The target is acidic leucine-rich nuclear phosphoprotein 32 family member A, from an arthropod.

Target sequence: MEKRIELEKRGRSPSLIKELNLDNCRSTSIIGLTEEFVNLESLSLINVGLISLKGFPKLPNLKKLELSDNRISGGLNWLHDSQKLTHLNLSGNKIKDIETLKPLVHGVKSGKGKMMMVMKIEKLSKNIASSIHPNV

Starting nanobody, numbered sequentially along the chain: EVQLVESGGGLVQAGGSLRLSCAASGFTLSNANNYWYRQAPGKEREWVAAILKSGTINYADSVKGRFTISRDNSKNTVYLQMNSLKPEDTAVYYCNVYVVYDGEYKDDYWGQGTQVTVSS

In silico complex, binder last:
């Protein structure tokens, strides 16, 4: 993943990158994608081999995330820190039940400061998608 | 115990300036990513500015050229200098301290917020 990120950056600062395509780069985890990508709006990680989203960076401007055809079974709560995320594709992963999706469906309120996360789940397995309220 | 205390909010006329401060205790700000967020009535909280552990500085497009984030490590304080204020800048402004350890644990601290009101 790190080598692919360096190629896709083309010598630019991470903060200048709004769109990043890491499709088909082989990795089981997020490596080299850091909070330095503060202006990233669209990220594609199709067919990477990811097993979890644990450690997913805080990306304050991330709006669209493509995660189809991975092996993700958990760590979805790490997407909560990316508060602008509205389009998420999780098709073709290892999500077996609706409880794994709960972090994506509800806004989170913290302490005395309220923070709300709104996510749209664009594509899921048919069996799971029929059990979810898409209006969160 | 970690505490973040924002100050410097108030009422100001359009075109005016304010300087917000976020003083930290129980945590060293230079060890973390530091953010300012704001929330207007009836709207979602939105990112305004960042000064990262690396020293990298970035702004939301809506505030570029008007706002300046800085950190004084000797005072363990982050600042937001807000110039050329507009009525649309009216919001509660929140200080946020964020760091991930070894990809497994995170610290995510928020202040109580300070009100900024910009009158036309």
């Amino acid at each position: 993943m790190e080598k692919r990120i360096e190629l896709e950056k083309r010598g630019r600062s991470p903060s200048l990158i709004k769109e990043l395509n890491l499709d088909n780069c082989r990795s089981t985890s997020i490596i080299g994608l850091t909070e330095e990508f503060v202006n990233l709006e669209s990220l594609s990680l199709i067919n990477v081999g990811l097993i979890s989203l644990k450690g997913f960076p805080k990306l304050p401007n991330l709006k669209k995330l493509e995660l189809s055809d991975n092996r993700i079974s958990g760590g979805l709560n790490w997407l909560h820190d990316s508060q602008k995320l509205t389009h998420l594709n999780l098709s073709g992963n290892k999500i077996k039940d609706i409880e794994t999706l709960k972090p994506l469906v509800h806004g989170v309120k913290s302490g005395k400061g309220k923070m709300m996360m709104v996510m749209k789940i664009e594509k899921l397995s048919k069996n799971i998608a029929s059990s979810i309220h898409p209006n969160v | 115990e970690v505490q973040l205390v924002e100050s410097g909010g108030g009422l100001v006329q359009a075109g005016g300036s304010l300087r917000l401060s976020c003083a930290a205790s129980g945590f060293t700000l230079s060890n973390a990513n530091n953010y300012w967020y704001r929330q207007a009535p009836g709207k979602e909280r939105e990112w305004v500015a960042a000064i990262l552990k690396s020293g990298t500085i970035n702004y939301a497009d809506s505030v570029k050229g008007r706002f300046t984030i800085s950190r004084d490590n000797s005072k363990n304080t982050v600042y937001l200098q807000m110039n050329s204020l507009k009525p649309e800048d009216t919001a509660v402004y929140y200080c946020n301290v964020y760091v991930v350890y070894d990809g497994e644990y995170k610290d995510d601290y928020w202040g109580q917020g300070t009100q900024v009101t910009v009158s036309s």

All structures and effects here are computed rather than measured, and each effect reflects how a predictive model scores the interface.

## Mutant 1: Tyr35Arg/Ser54Asp

With the starting design as the template, Tyr35Arg/Ser54Asp is expected to be a much weaker binder. In the template, Tyr35 of CDR1 rests against target Lys58, and Ser54 of CDR2 hydrogen-bonds to target Glu36. The mutant has no reliable pose. Each mutation brings like charges together, so either could be responsible.

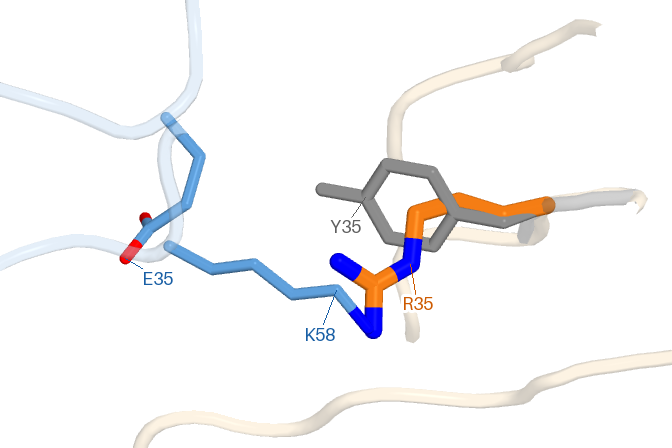
Tyr35Arg overlaid on the template pose near target Glu35 and Lys58, with the old side chain gray, the new one orange and target residues blue. These views use one predicted model apiece and draw its polar contacts as dashes; only those that persist from model to model count as bonds in the text.

## Mutant 2: Tyr59Pro/Tyr98Trp

Predicted binding is greatly reduced by Tyr59Pro/Tyr98Trp. Tyr59 of CDR2 only grazes target Asn39, whereas Tyr98 of CDR3 packs against target Glu35, Lys58 and Asp81 and hydrogen-bonds to Asp81. The mutant cannot be placed with confidence. Proline may distort the backbone, or tryptophan may be too bulky.

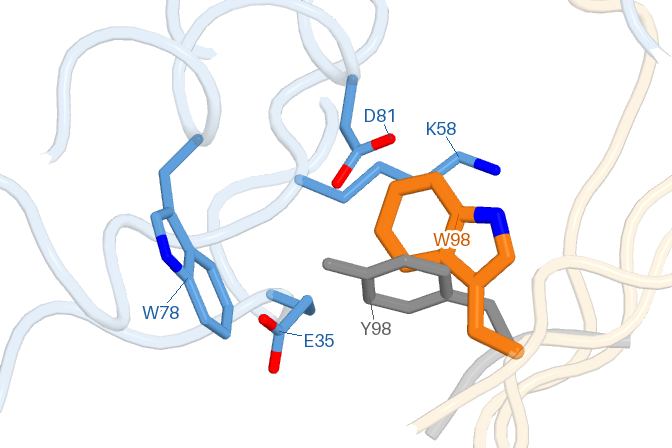
Tyr98Trp overlaid on the template pose among target Glu35, Lys58, Trp78 and Asp81.

## Mutant 3: Lys106Asn

Lys106Asn is predicted to be very harmful. Lys106 of CDR3 lies against target Trp78 and forms a salt bridge with target Asp81. Asparagine is shorter and neutral, so it probably replaces neither interaction, and no convincing complex emerges.

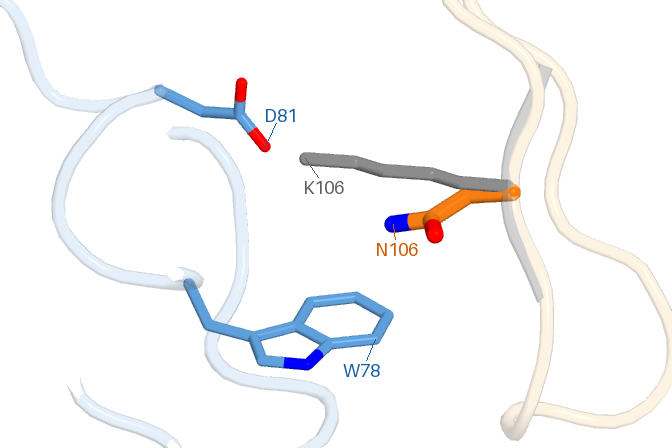
Lys106Asn overlaid on the template pose beside target Trp78 and Asp81.

## Mutant 4: Thr56Asn

Thr56Asn is superior by the score and becomes the template. Both the old and the new CDR2 residue hydrogen-bond to target Glu36. The amide may meet the carboxylate at a better distance or angle, but the contacts alone do not explain the gain.

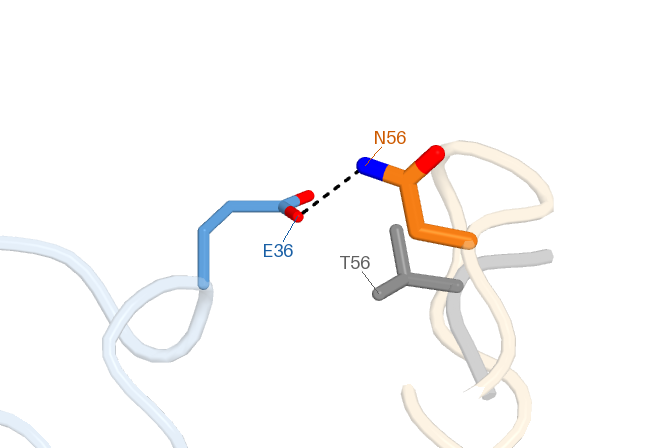
Thr56Asn beside target Glu36.

## Mutant 5: Tyr98Trp

On its own, Tyr98Trp is expected to give a far weaker binder. The pose becomes uncertain even without the proline of mutant 2. The larger indole ring probably fits poorly where tyrosine sits among target Glu35, Lys58 and Asp81.

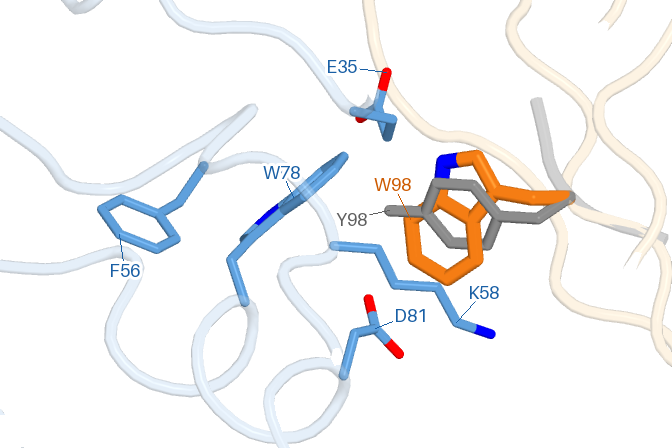
Tyr98Trp overlaid on the template pose near target Glu35, Lys58 and Asp81.

## Mutant 6: Tyr98Ile

Tyr98Ile is far inferior by the score and yields no dependable pose. Isoleucine is hydrophobic, but it has neither the flat ring that packs against target Glu35, Lys58 and Asp81 nor the hydroxyl for hydrogen bonding. Both a larger and a smaller residue fare badly, which suggests that this site is selective for shape.

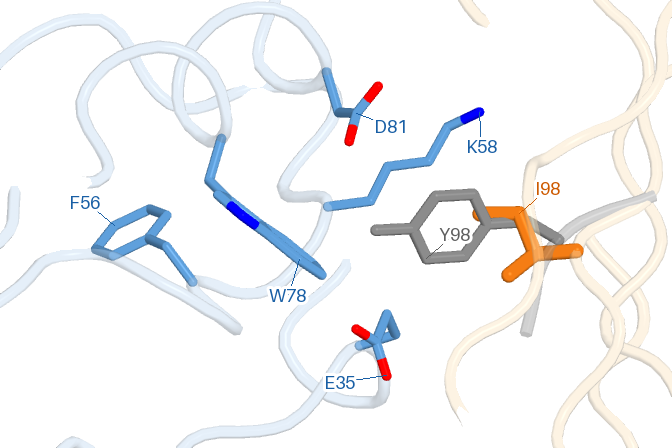
Tyr98Ile overlaid on the template pose near target Glu35, Lys58 and Asp81.

## Mutant 7: Val100Arg/Asp108Asn

Predicted binding is improved by Val100Arg/Asp108Asn, and both CDR3 mutations enter the template. Val100 packs only against target Trp78. Arg100 keeps that contact, extends along target Glu35 and Pro57, forms a salt bridge with Glu35 and hydrogen-bonds to the backbone of target Gly55. Meanwhile, Asp108 sits close to the like charge of target Asp81, and Asn108 replaces that likely repulsion with a hydrogen bond.

Elsewhere, binder Tyr37 gains a hydrogen bond to target Lys58, while binder Leu52 and Glu104 now pack against target Val38 and Lys54, respectively. Both mutations suit an acidic surface, but this mutant cannot separate their contributions.

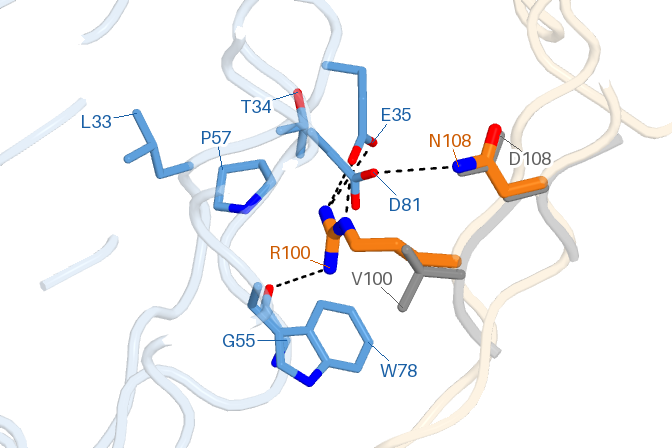
Val100Arg/Asp108Asn with target Glu35, Gly55, Pro57, Trp78 and Asp81.

## Mutant 8: Arg100Ile

Arg100Ile is inferior by the score, so arginine stays. Like the original valine, isoleucine contacts only target Trp78, giving up the interactions with target Glu35, Gly55 and Pro57. Since Asn108 is still present, arginine appears to make a contribution of its own, probably through its reach and charge.

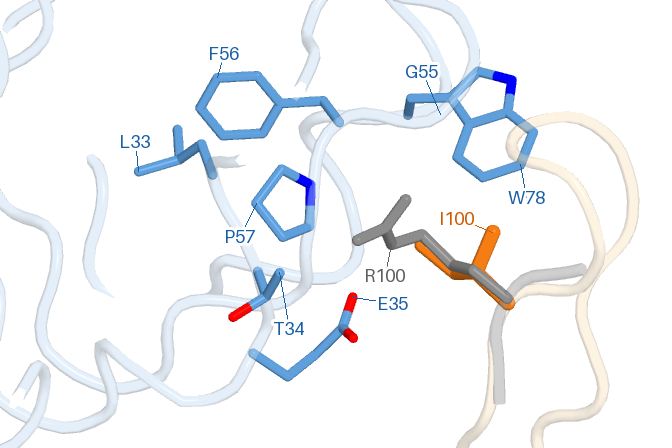
Arg100Ile near target Glu35, Gly55, Pro57 and Trp78.

## Mutant 9: Asn33Arg/Lys106Asn

Asn33Arg/Lys106Asn is predicted to be severely harmful and leaves no trustworthy pose. Asn33 of CDR1 makes only slight contact with target Glu35, while Lys106 engages target Trp78 and Asp81. Lys106Asn is already damaging alone in mutant 3, so this pair says little about position 33.

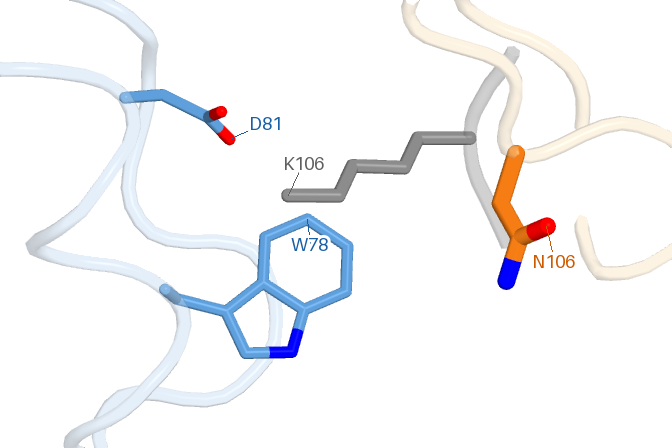
Lys106Asn overlaid on the template pose next to target Trp78 and Asp81.

## Mutant 10: Ser54Tyr

Predicted binding is sharply reduced with Ser54Tyr. Serine hydrogen-bonds to target Glu36 from close to the CDR2 backbone. Tyrosine also has a hydroxyl, but carries it at the far end of a bulky ring, probably out of position for that bond. The complex can no longer be modelled confidently.

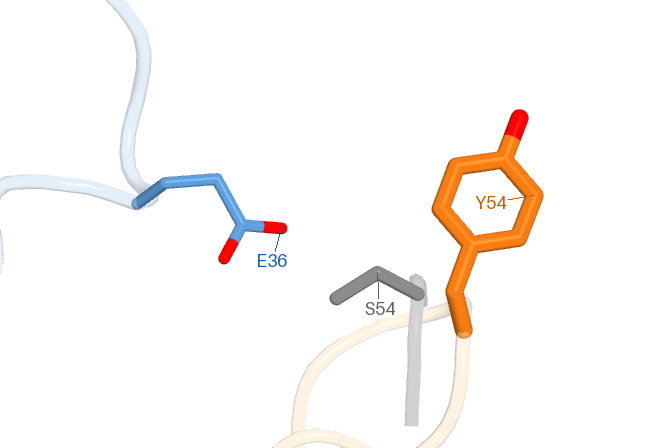
Ser54Tyr overlaid on the template pose beside target Glu36.

## Mutant 11: Arg100Leu

Arg100Leu is expected to be a weaker binder than the template. Leucine packs against target Glu35, Gly55 and Trp78, and binder Gly103 gains a hydrogen bond to Gly55, backbone to backbone. However, arginine's salt bridge, hydrogen bond and contact with target Pro57 disappear, as does the hydrogen bond from binder Tyr98 to target Asp81. As with isoleucine, hydrophobic packing seems an incomplete substitute for arginine's polar interactions.

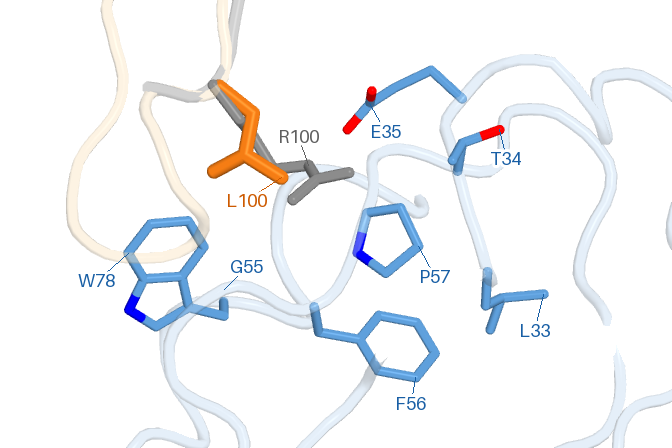
Arg100Leu near target Glu35, Gly55, Pro57 and Trp78.

## Mutant 12: Asn56Val

By the score, Asn56Val is far inferior. Asparagine hydrogen-bonds to target Glu36, whereas valine keeps no consistent contact with the target. Valine is close in shape to the original threonine, which also makes the bond, so the missing hydrogen-bond donor is the likely cause.

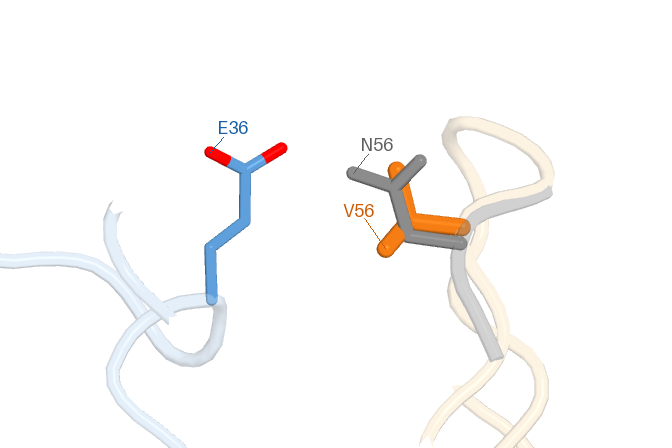
Asn56Val beside target Glu36.

## Mutant 13: Tyr98Phe

Tyr98Phe is predicted to be harmless, leaving the score about level, and the template keeps tyrosine. Phenylalanine loses the hydrogen bond to target Asp81 but still packs against target Glu35, Lys58 and Asp81. Taken with the tryptophan and isoleucine mutants, this suggests that the six-membered aromatic ring matters much more than the hydroxyl.

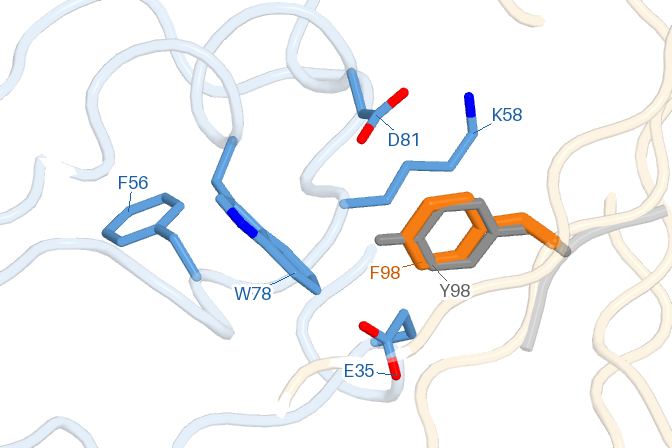
Tyr98Phe among target Glu35, Lys58 and Asp81.

## Mutant 14: Asn33Arg

Asn33Arg alone is expected to make a much weaker binder, and its pose is unreliable. Asn33 merely brushes target Glu35, so lost contacts do not explain the effect. Arginine might seem a natural partner for that glutamate, but it may crowd the interface or approach the positive charge of target Lys58.

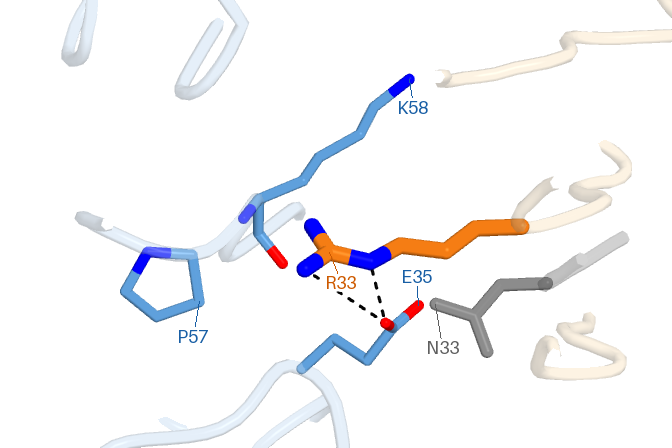
Asn33Arg near target Glu35, Pro57 and Lys58.

## Mutant 15: Leu52Arg

For Leu52Arg, predicted binding is greatly reduced. Leu52 of CDR2 packs against target Glu36 and Val38, and the mutant has no well-defined pose. Despite the nearby acid, the position probably calls for a compact nonpolar side chain, since burying a charge against valine is costly.

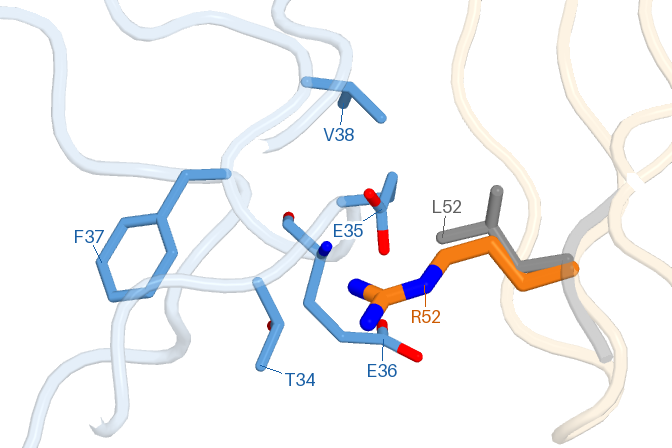
Leu52Arg overlaid on the template pose near target Glu36 and Val38.

## Mutant 16: Asn96Thr/Tyr98Met

Asn96Thr/Tyr98Met is predicted to be very harmful and gives no credible pose. Asn96 of CDR3 hydrogen-bonds to target Lys58, which the shorter threonine may not reach. Methionine lacks the ring that Tyr98 presents to target Glu35, Lys58 and Asp81. The result fits a preference for that ring, although either mutation could cause the loss.

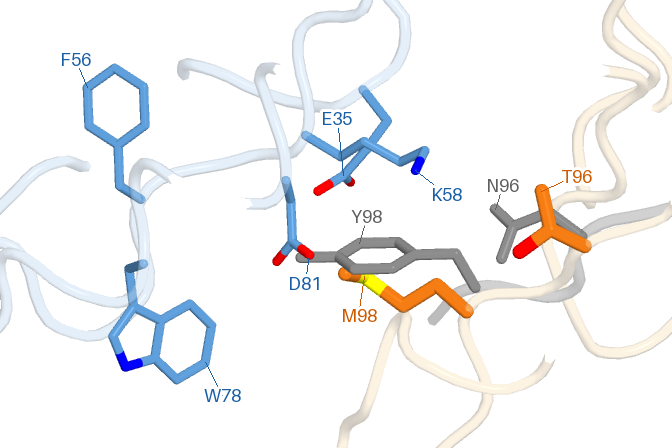
Asn96Thr/Tyr98Met overlaid on the template pose near target Glu35, Lys58 and Asp81.

## Mutant 17: Glu104Gln

Predicted binding is essentially unchanged by Glu104Gln, and the template keeps glutamate. In CDR3, Glu104 both packs against target Lys54 and forms a salt bridge with it, while glutamine retains only the packing. The charge pair apparently adds little, perhaps because water competes for both partners.

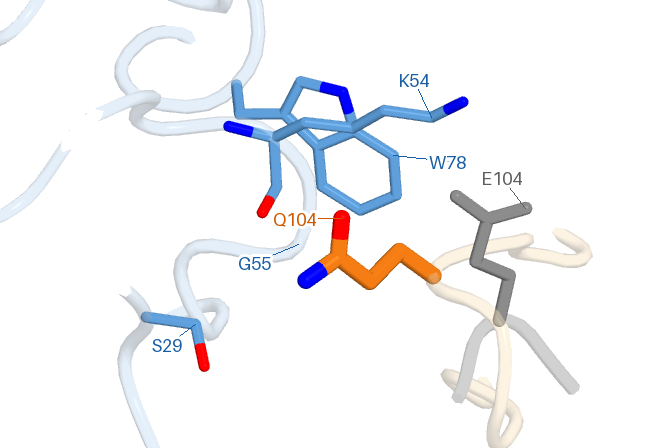
Glu104Gln near target Lys54, Gly55 and Trp78.

## What the target wants

The best design is mutant 7, which carries Thr56Asn/Val100Arg/Asp108Asn and is far superior to the start by the score, with a confidently predicted interface.

Final sequence: EVQLVESGGGLVQAGGSLRLSCAASGFTLSNANNYWYRQAPGKEREWVAAILKSGNINYADSVKGRFTISRDNSKNTVYLQMNSLKPEDTAVYYCNVYVRYDGEYKDNYWGQGTQVTVSS

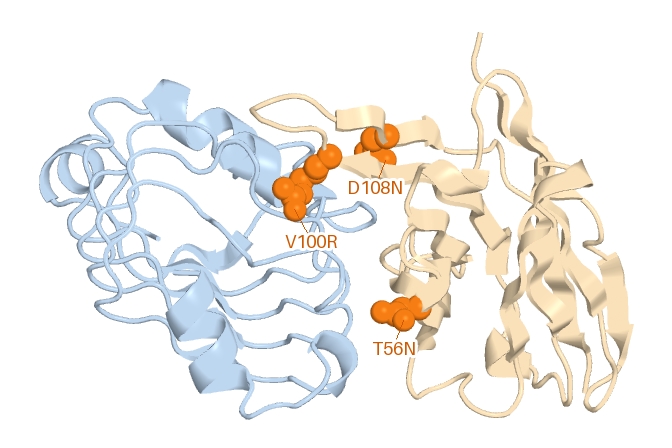
The final complex, with the target pale blue, the binder pale orange and the side chains that differ from the start as orange spheres.

In CDR3, the predictions favor tyrosine or phenylalanine at position 98, set among target Glu35, Lys58 and Asp81. They also favor long, positive side chains that combine packing on target Trp78 with a salt bridge: Arg100 to target Glu35, and Lys106 to target Asp81. Neutral Asn108 suits target Asp81, although its effect is never isolated, and position 104 accepts glutamate or glutamine.

In CDR2, the predictions favor small hydrogen-bond donors, Ser54 and Asn56, facing target Glu36, with nonpolar Leu52 against target Val38. Binder Tyr35, Tyr37 and Asn96 surround target Lys58, and framework Trp47 covers target Val38, Pro60 and Asn61, but none of these binder residues is tested alone.

The predictions argue against tryptophan or an aliphatic residue at binder position 98, aliphatic residues at 100, shortening and neutralizing Lys106, a bulky ring at 54 and a nonpolar residue at 56. They also disfavor arginine at 33 or 52: a nearby acid on the target is not sufficient reason to add a positive charge.